# Side-chain replacements in a nanobody against a DUF5615 protein

The target is a bacterial DUF5615 domain-containing protein, and the sequence used here may be just one domain of it. The site lies near its C-terminus, spanning a helix, the adjoining loop and a pair of strands. All structures and binding effects here are computed rather than measured, so they may be mistaken.

Target sequence: MKFLIDECLHTSLVAVAQDHGHDCFHINWLGLSGETDWDLMPRIVAEDFTFVTNNARDFRKLYAKEALHAGLVIIVPQVLPALQRELFLATLDELANRNDLVNEVIEMTIEDGEAILTRYALPE

Starting nanobody: QVQLQESGGGLVQAGGSLRLSCAASGSLDGVLQMGWYRQAPGKQRELVAAIHSSGVKQYANSVKGRFTISRDNAANTVYLQMNSLKPEDTAVYYCNVFIRRRDGTKEDYWGQGTQVTVSS

The two are predicted to dock like this:
Amino acid sequence: MKFLIDECLHTSLVAVAQDHGHDCFHINWLGLSGETDWDLMPRIVAEDFTFVTNNARDFRKLYAKEALHAGLVIIVPQVLPALQRELFLATLDELANRNDLVNEVIEMTIEDGEAILTRYALPE
Amino acid sequence: QVQLQESGGGLVQAGGSLRLSCAASGSLDGVLQMGWYRQAPGKQRELVAAIHSSGVKQYANSVKGRFTISRDNAANTVYLQMNSLKPEDTAVYYCNVFIRRRDGTKEDYWGQGTQVTVSS
């Protein structure tokens, strides 16, 4: 798969994806830092990126309007890079079961000290 | 190969609880995920809950907060605690084990299924 990591997530996620056989770019490395979410969406869709962000509210809204997309990964905000890597690894393990996130979302949350993966269609 | 022994299904009143178990045996190197899917008559099989090799838990939105998956690593056994059961939880529940072999081959193993019936 081809991942794009949002600017608020640690750049070490790139190596995690690459070690698991995926293409991965960080938004800072493509010169896209500081783009509005609305200006970023056409590039994400056109280049078939699976986007990885911690901004659930804004990107759920944007992706609900996209008829066809290569998937969205949402990682719980305000966690240290080590935990970001663990949650992203769990995402990659889920994708190893099903290598297609077309029109779907994976959300990684922490509930009662446990990491929880939720996968659902968007748009419905 | 891999063999799955399911137990714990049955008939229960709405609001009740059941605990499913699935014991795995055989060639278990490379397990990525263990869990349960369910299939109601006329519906597609859907994920209910899974536990990944990392320990991360996954739940369908319809069961989140009511069902809890857990694993006994020593016994290669996964459990599904189903609380606050509803008639819409009525289905055949299938244990699933997903494995990546050393040659990169990915294999799904399925239990025979156990019926869960929730009466109103």

Numbering is sequential along each chain, without an antibody scheme. At the start, the nanobody's CDR2 lies along a target strand, with K57 making backbone hydrogen bonds to target A115 and L117. In CDR3, binder F98 rests against target N97. Every replacement is in the nanobody and is compared with the best design so far.

## Mutant 1: S53D

S53D is predicted to enhance binding to the target. The original CDR2 serine has no lasting contact, and the aspartate sits near target D93. Two neighbouring negative charges would normally repel, so the contacts don't explain the gain. D53 is carried forward.

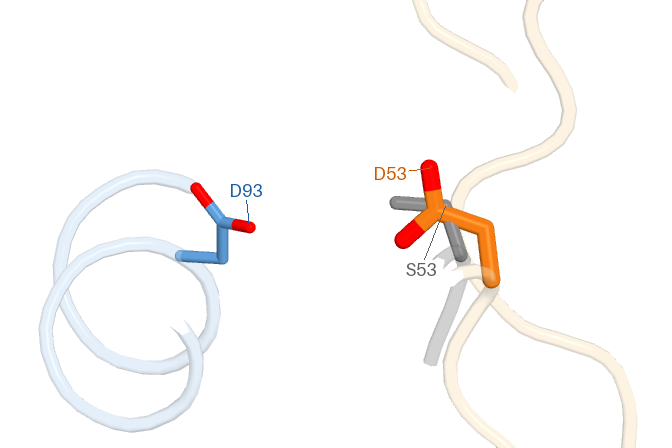
S53D beside target D93, with the old side chain in gray, the new one in orange and target residues in blue. Dashes in these pictures mark polar contacts in a single prediction; the description keeps to bonds found in a majority of the models.

## Mutant 2: F98Y

With F98Y, the binder is expected to grip the target worse. Both rings lie against target N97 and R98, but binder V56 loses contact with target L117. The added hydroxyl may be awkward to accommodate here, and F98 stays.

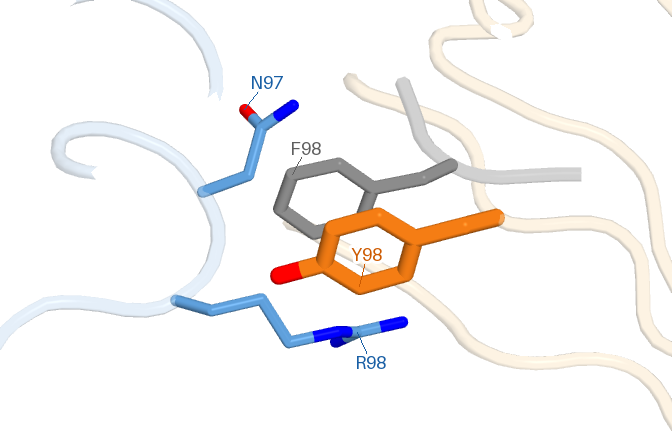
F98Y with target N97 and R98.

## Mutant 3: V56F

V56F leaves the nanobody a much weaker predicted binder. The CDR2 valine nestles against target A90, A115 and L117, a nonpolar patch between helix and strand. The mutant cannot be placed on the target with confidence, so its contacts are unknown. A phenyl ring is probably too big for this space, and V56 stays.

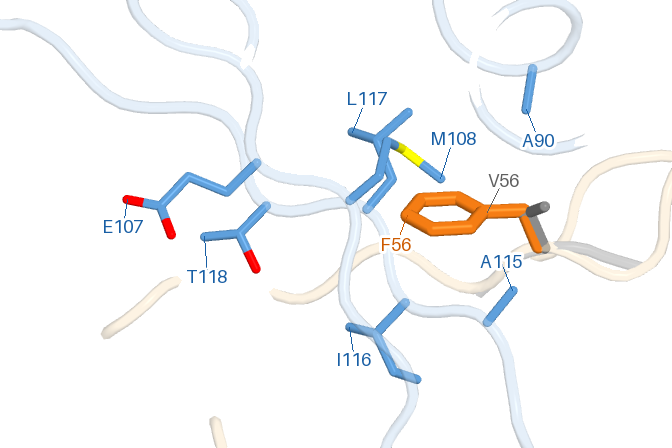
V56F laid onto the earlier design's pose, with target residues including A90, A115 and L117.

## Mutant 4: F98L

Next comes F98L, which greatly enhances computed binding. Leucine touches the same target residues as phenylalanine, N97 and R98. Elsewhere, binder Y59 gains a backbone hydrogen bond to target L117, while binder V56 loses packing on A115 and L117, and K57 on E114. A smaller nonpolar side chain may let the two surfaces settle together more comfortably. L98 joins D53 in the best design so far.

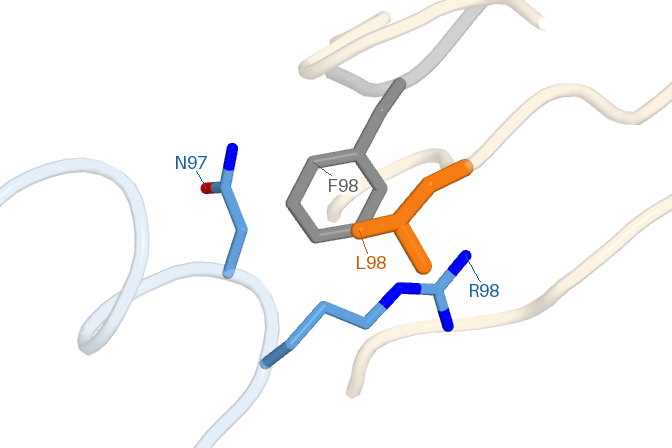
F98L with target N97 and R98.

## Mutant 5: D108E

With D108E, the modelled grip on the target is worse. Either acid at this CDR3 position forms a salt bridge with target R98, but in the mutant, binder L98 no longer packs against that arginine. The extra methylene may hold the arginine in a less useful position. D108 is kept.

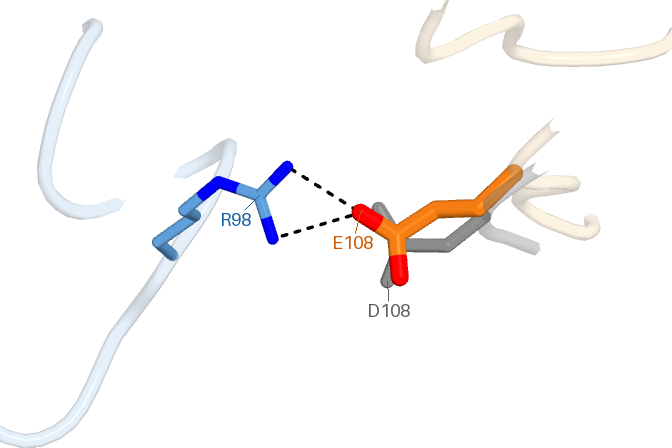
D108E with target R98.

## Mutant 6: H52K

H52K makes for a stronger binder in the prediction. The CDR2 histidine only rests against target E94, whereas lysine forms a salt bridge with it. Histidine is mostly uncharged at neutral pH, so a flexible, reliably positive side chain plausibly suits this acidic helix better. The best design so far now carries K52, D53 and L98.

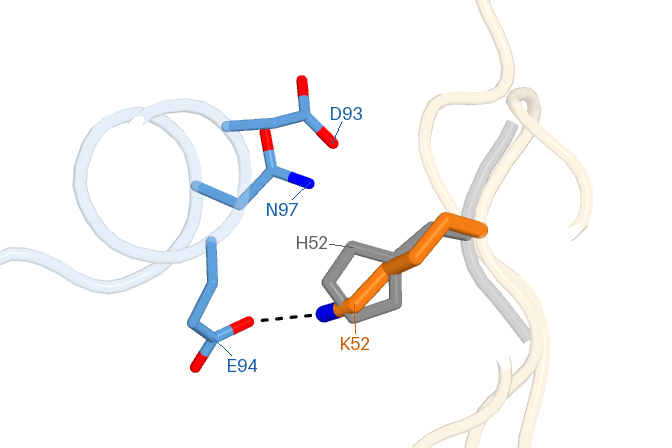
H52K with target D93, E94 and N97.

## Mutant 7: L98R

L98R sharply diminishes predicted binding. Where leucine packs against target N97 and R98, the new arginine only grazes N97. Target R98 also loses its hydrogen bonds from binder Y37 and N96 and its salt bridge with binder D108. A positive charge beside the target's own arginine likely drives it out of this network. L98 stays.

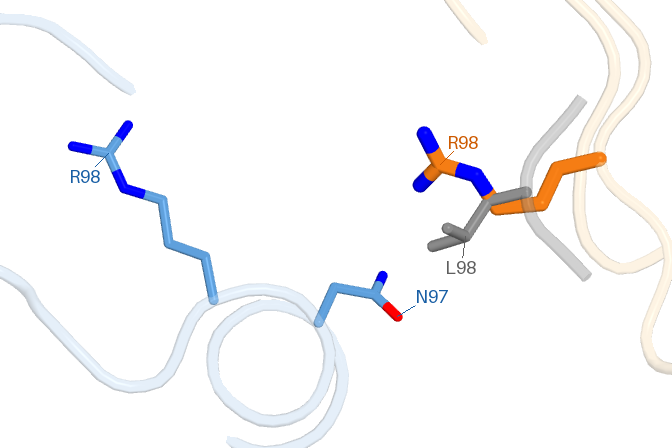
L98R with target N97 and R98.

## Mutant 8: D108N

With D108N, the binder's computed hold is far worse. Asparagine is about the size of aspartate but neutral, and the salt bridge to target R98 disappears with nothing steady in its place. Binder Y37 also lets go of that arginine, and binder L32 and Q33 lose target N97. Together with D108E, this suggests that both the charge and the short reach of aspartate matter. D108 is retained.

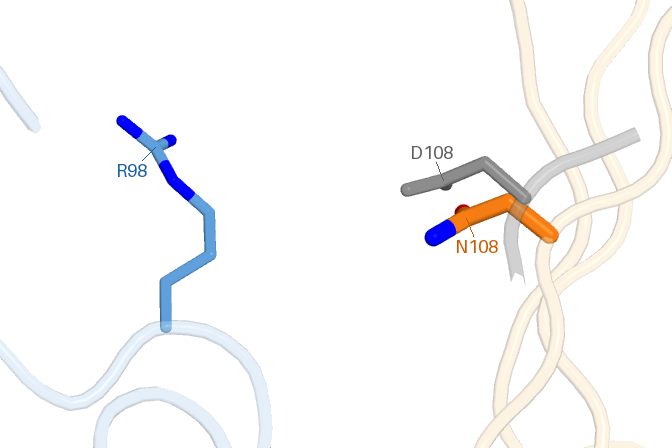
D108N with target R98.

## Mutant 9: L98F

L98F, which restores the original residue, leaves a weaker predicted binder. The ring still lies against target N97 and R98, and binder K106 gains a hydrogen bond to N97. However, binder L32 and Q33 lose N97, and binder N96 loses target R98. The ring seems to keep its own contacts at its neighbours' expense, so leucine remains.

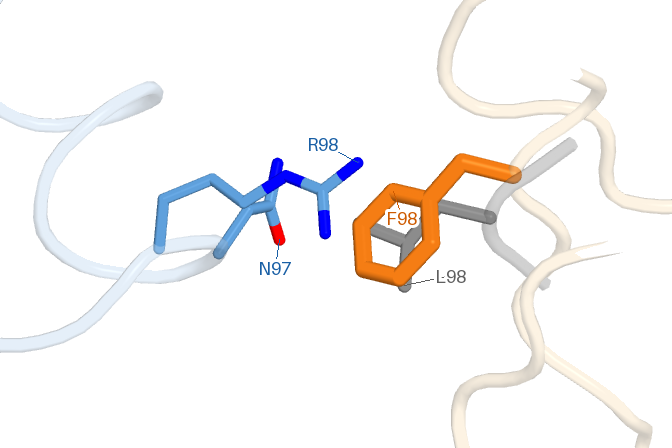
L98F with target N97 and R98.

## Mutant 10: K57F

Here K57F is examined, and modelled binding is essentially unaffected. This CDR2 position gives up its salt bridge with target E114 and instead packs against E114 and I116. It keeps its backbone hydrogen bond to target L117 and adds one to A115. Elsewhere, gains for binder K52 and K106 come with losses for L32, Q33 and N61.

Packing apparently can stand in for the charge pair, while the backbone pairing survives with either side chain. With no clear gain, K57 stays.

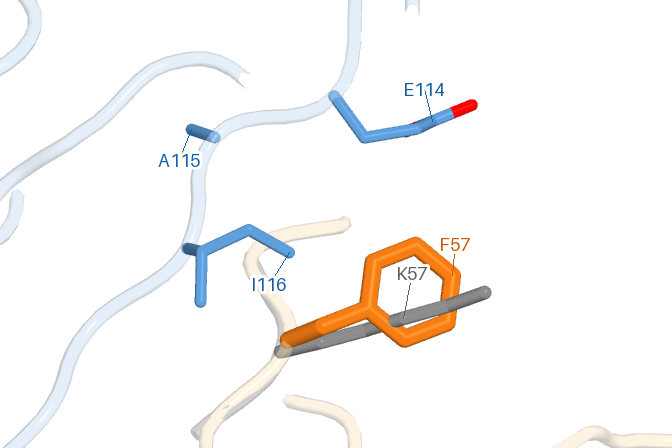
K57F with target E114, A115 and I116.

## Mutant 11: L98Y

With L98Y, the nanobody is predicted to grip far worse. Tyrosine keeps the packing on target N97 and R98 and adds a hydrogen bond to the N97 backbone, while binder K57 gains packing on target E114. But the hydrogen bonds from binder Q33 to target N97 and from binder N96 to target R98 are lost, as with phenylalanine. The new bond does not appear to make up for the ring's bulk, and L98 is kept.

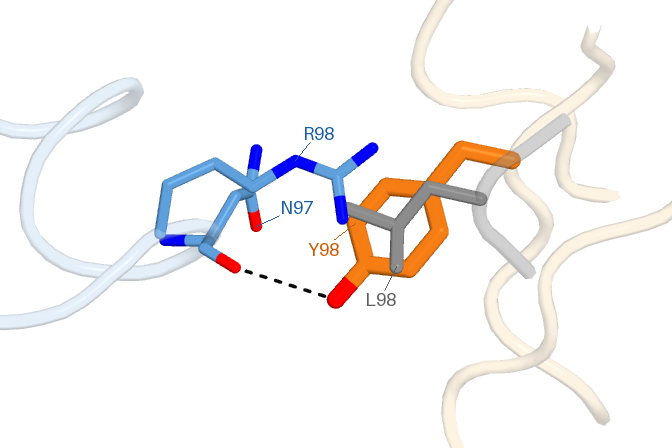
L98Y with target N97 and R98.

## Mutant 12: L98T

L98T leaves a much weaker binder by computation. Threonine has no stable contact with the target. Binder L32 and Q33 lose target N97 and binder N96 loses target R98, although binder K106 gains a hydrogen bond to N97. Shrinking the side chain evidently has a limit, as this short, polar one probably cannot fill the space. L98 stays.

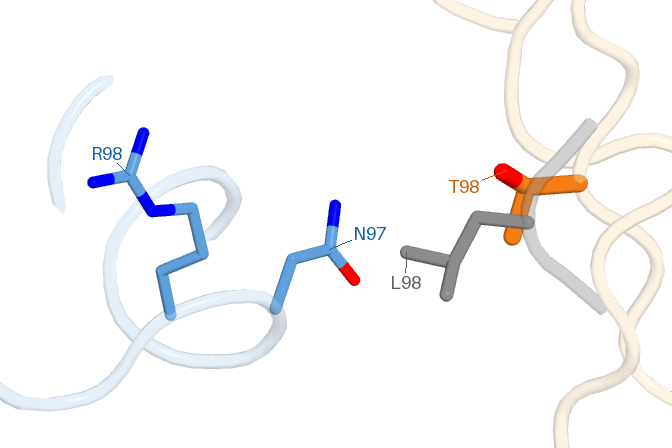
L98T with target N97 and R98.

## Mutant 13: K52N

K52N diminishes predicted binding. The salt bridge with target E94 is gone, and asparagine merely brushes target D93. Binder Q58 picks up a hydrogen bond to E94 and binder Q33 switches from target N97 to R98, while binder Y37 loses R98 and N61 loses target Y120. As with histidine, the likely shortfall is a positive charge that reaches E94. K52 is retained.

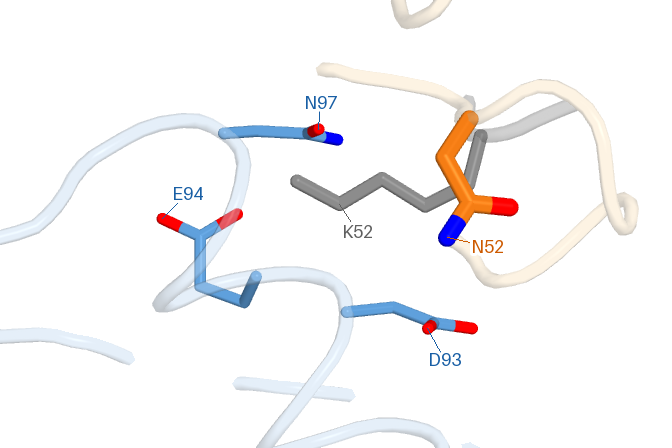
K52N with target D93, E94 and N97.

## Mutant 14: L32W

With L32W, the expected grip is far worse. The CDR1 leucine rests on target N97. Tryptophan does too, and also packs against and hydrogen-bonds to target D93. Binder R100 gains a salt bridge with D93, and K57 gains packing on target E114.

Against that, binder Q33, Y37 and N61 lose target N97, R98 and Y120, respectively. The large indole may shift the whole nanobody, trading established contacts for less useful ones. L32 stays.

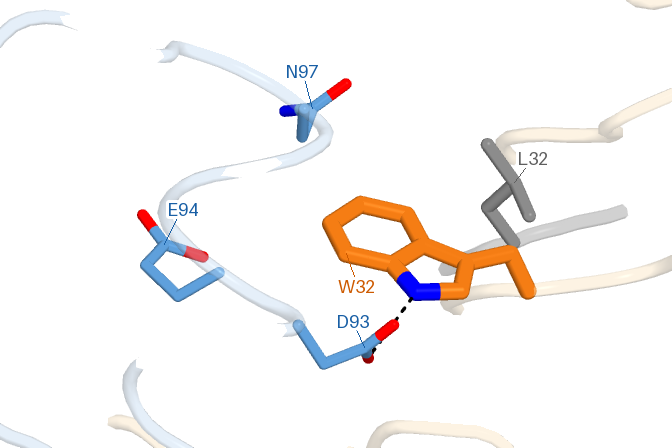
L32W with target D93, E94 and N97.

## Mutant 15: D53K

D53K leaves an about equally good binder in the model. It removes the like-charge pairing with target D93, but lysine finds no steady partner, and binder K106 gains a hydrogen bond to the target N97 backbone. Since opposite charges fare alike here, charge seems unlikely to explain aspartate's advantage over serine. D53 is kept.

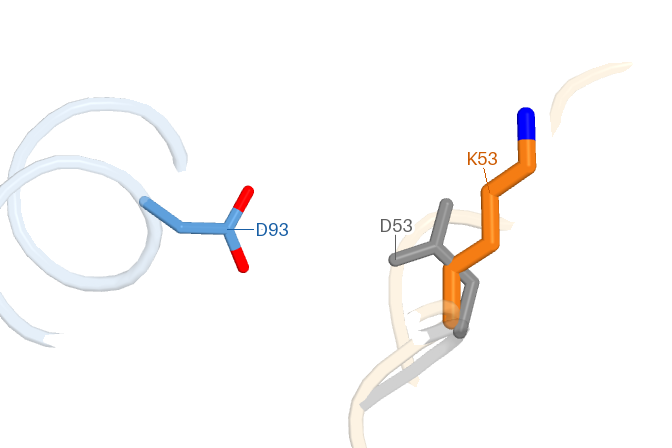
D53K beside target D93.

## The best design and what this target wants

The overall best is mutant 6, carrying H52K, S53D and F98L. It is predicted to bind far better than the starting nanobody, with a confidently modelled interface.

Final sequence: QVQLQESGGGLVQAGGSLRLSCAASGSLDGVLQMGWYRQAPGKQRELVAAIKDSGVKQYANSVKGRFTISRDNAANTVYLQMNSLKPEDTAVYYCNVLIRRRDGTKEDYWGQGTQVTVSS

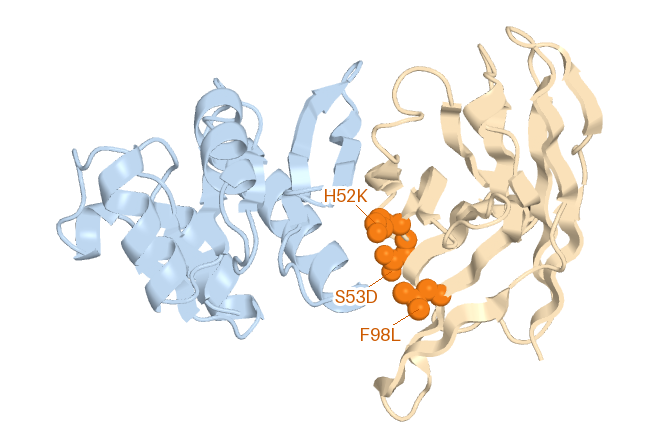
The whole final complex, with the target in pale blue, the binder in pale orange and the side chains that differ from the start as orange spheres.

Around target N97 and R98, the predictions favor a medium-sized nonpolar leucine at binder position 98, a short acid at 108 and leucine over tryptophan at 32. These sit among hydrogen bonds from binder Q33 to target N97 and from binder Y37 and N96 to target R98. Further along the helix, they favor a long positive side chain at binder 52 to pair with target E94. Binder 53 accepts aspartate or lysine.

Along the strands, the favored design has a compact valine at binder 56, against target A90 and A115, and backbone pairing from binder 57 and 59 to target L117. Position 57 tolerates lysine or phenylalanine. Framework N61 packs on target T118 and Y120, and K64 bonds to target T109 and E111, though neither binder position is varied here.

The predictions argue against aromatic bulk at binder 32, 56 and 98, against arginine or threonine at 98, and against removing the charge at 52 or 108. A new contact is a poor trade when it comes with the loss of the network around target N97 and R98.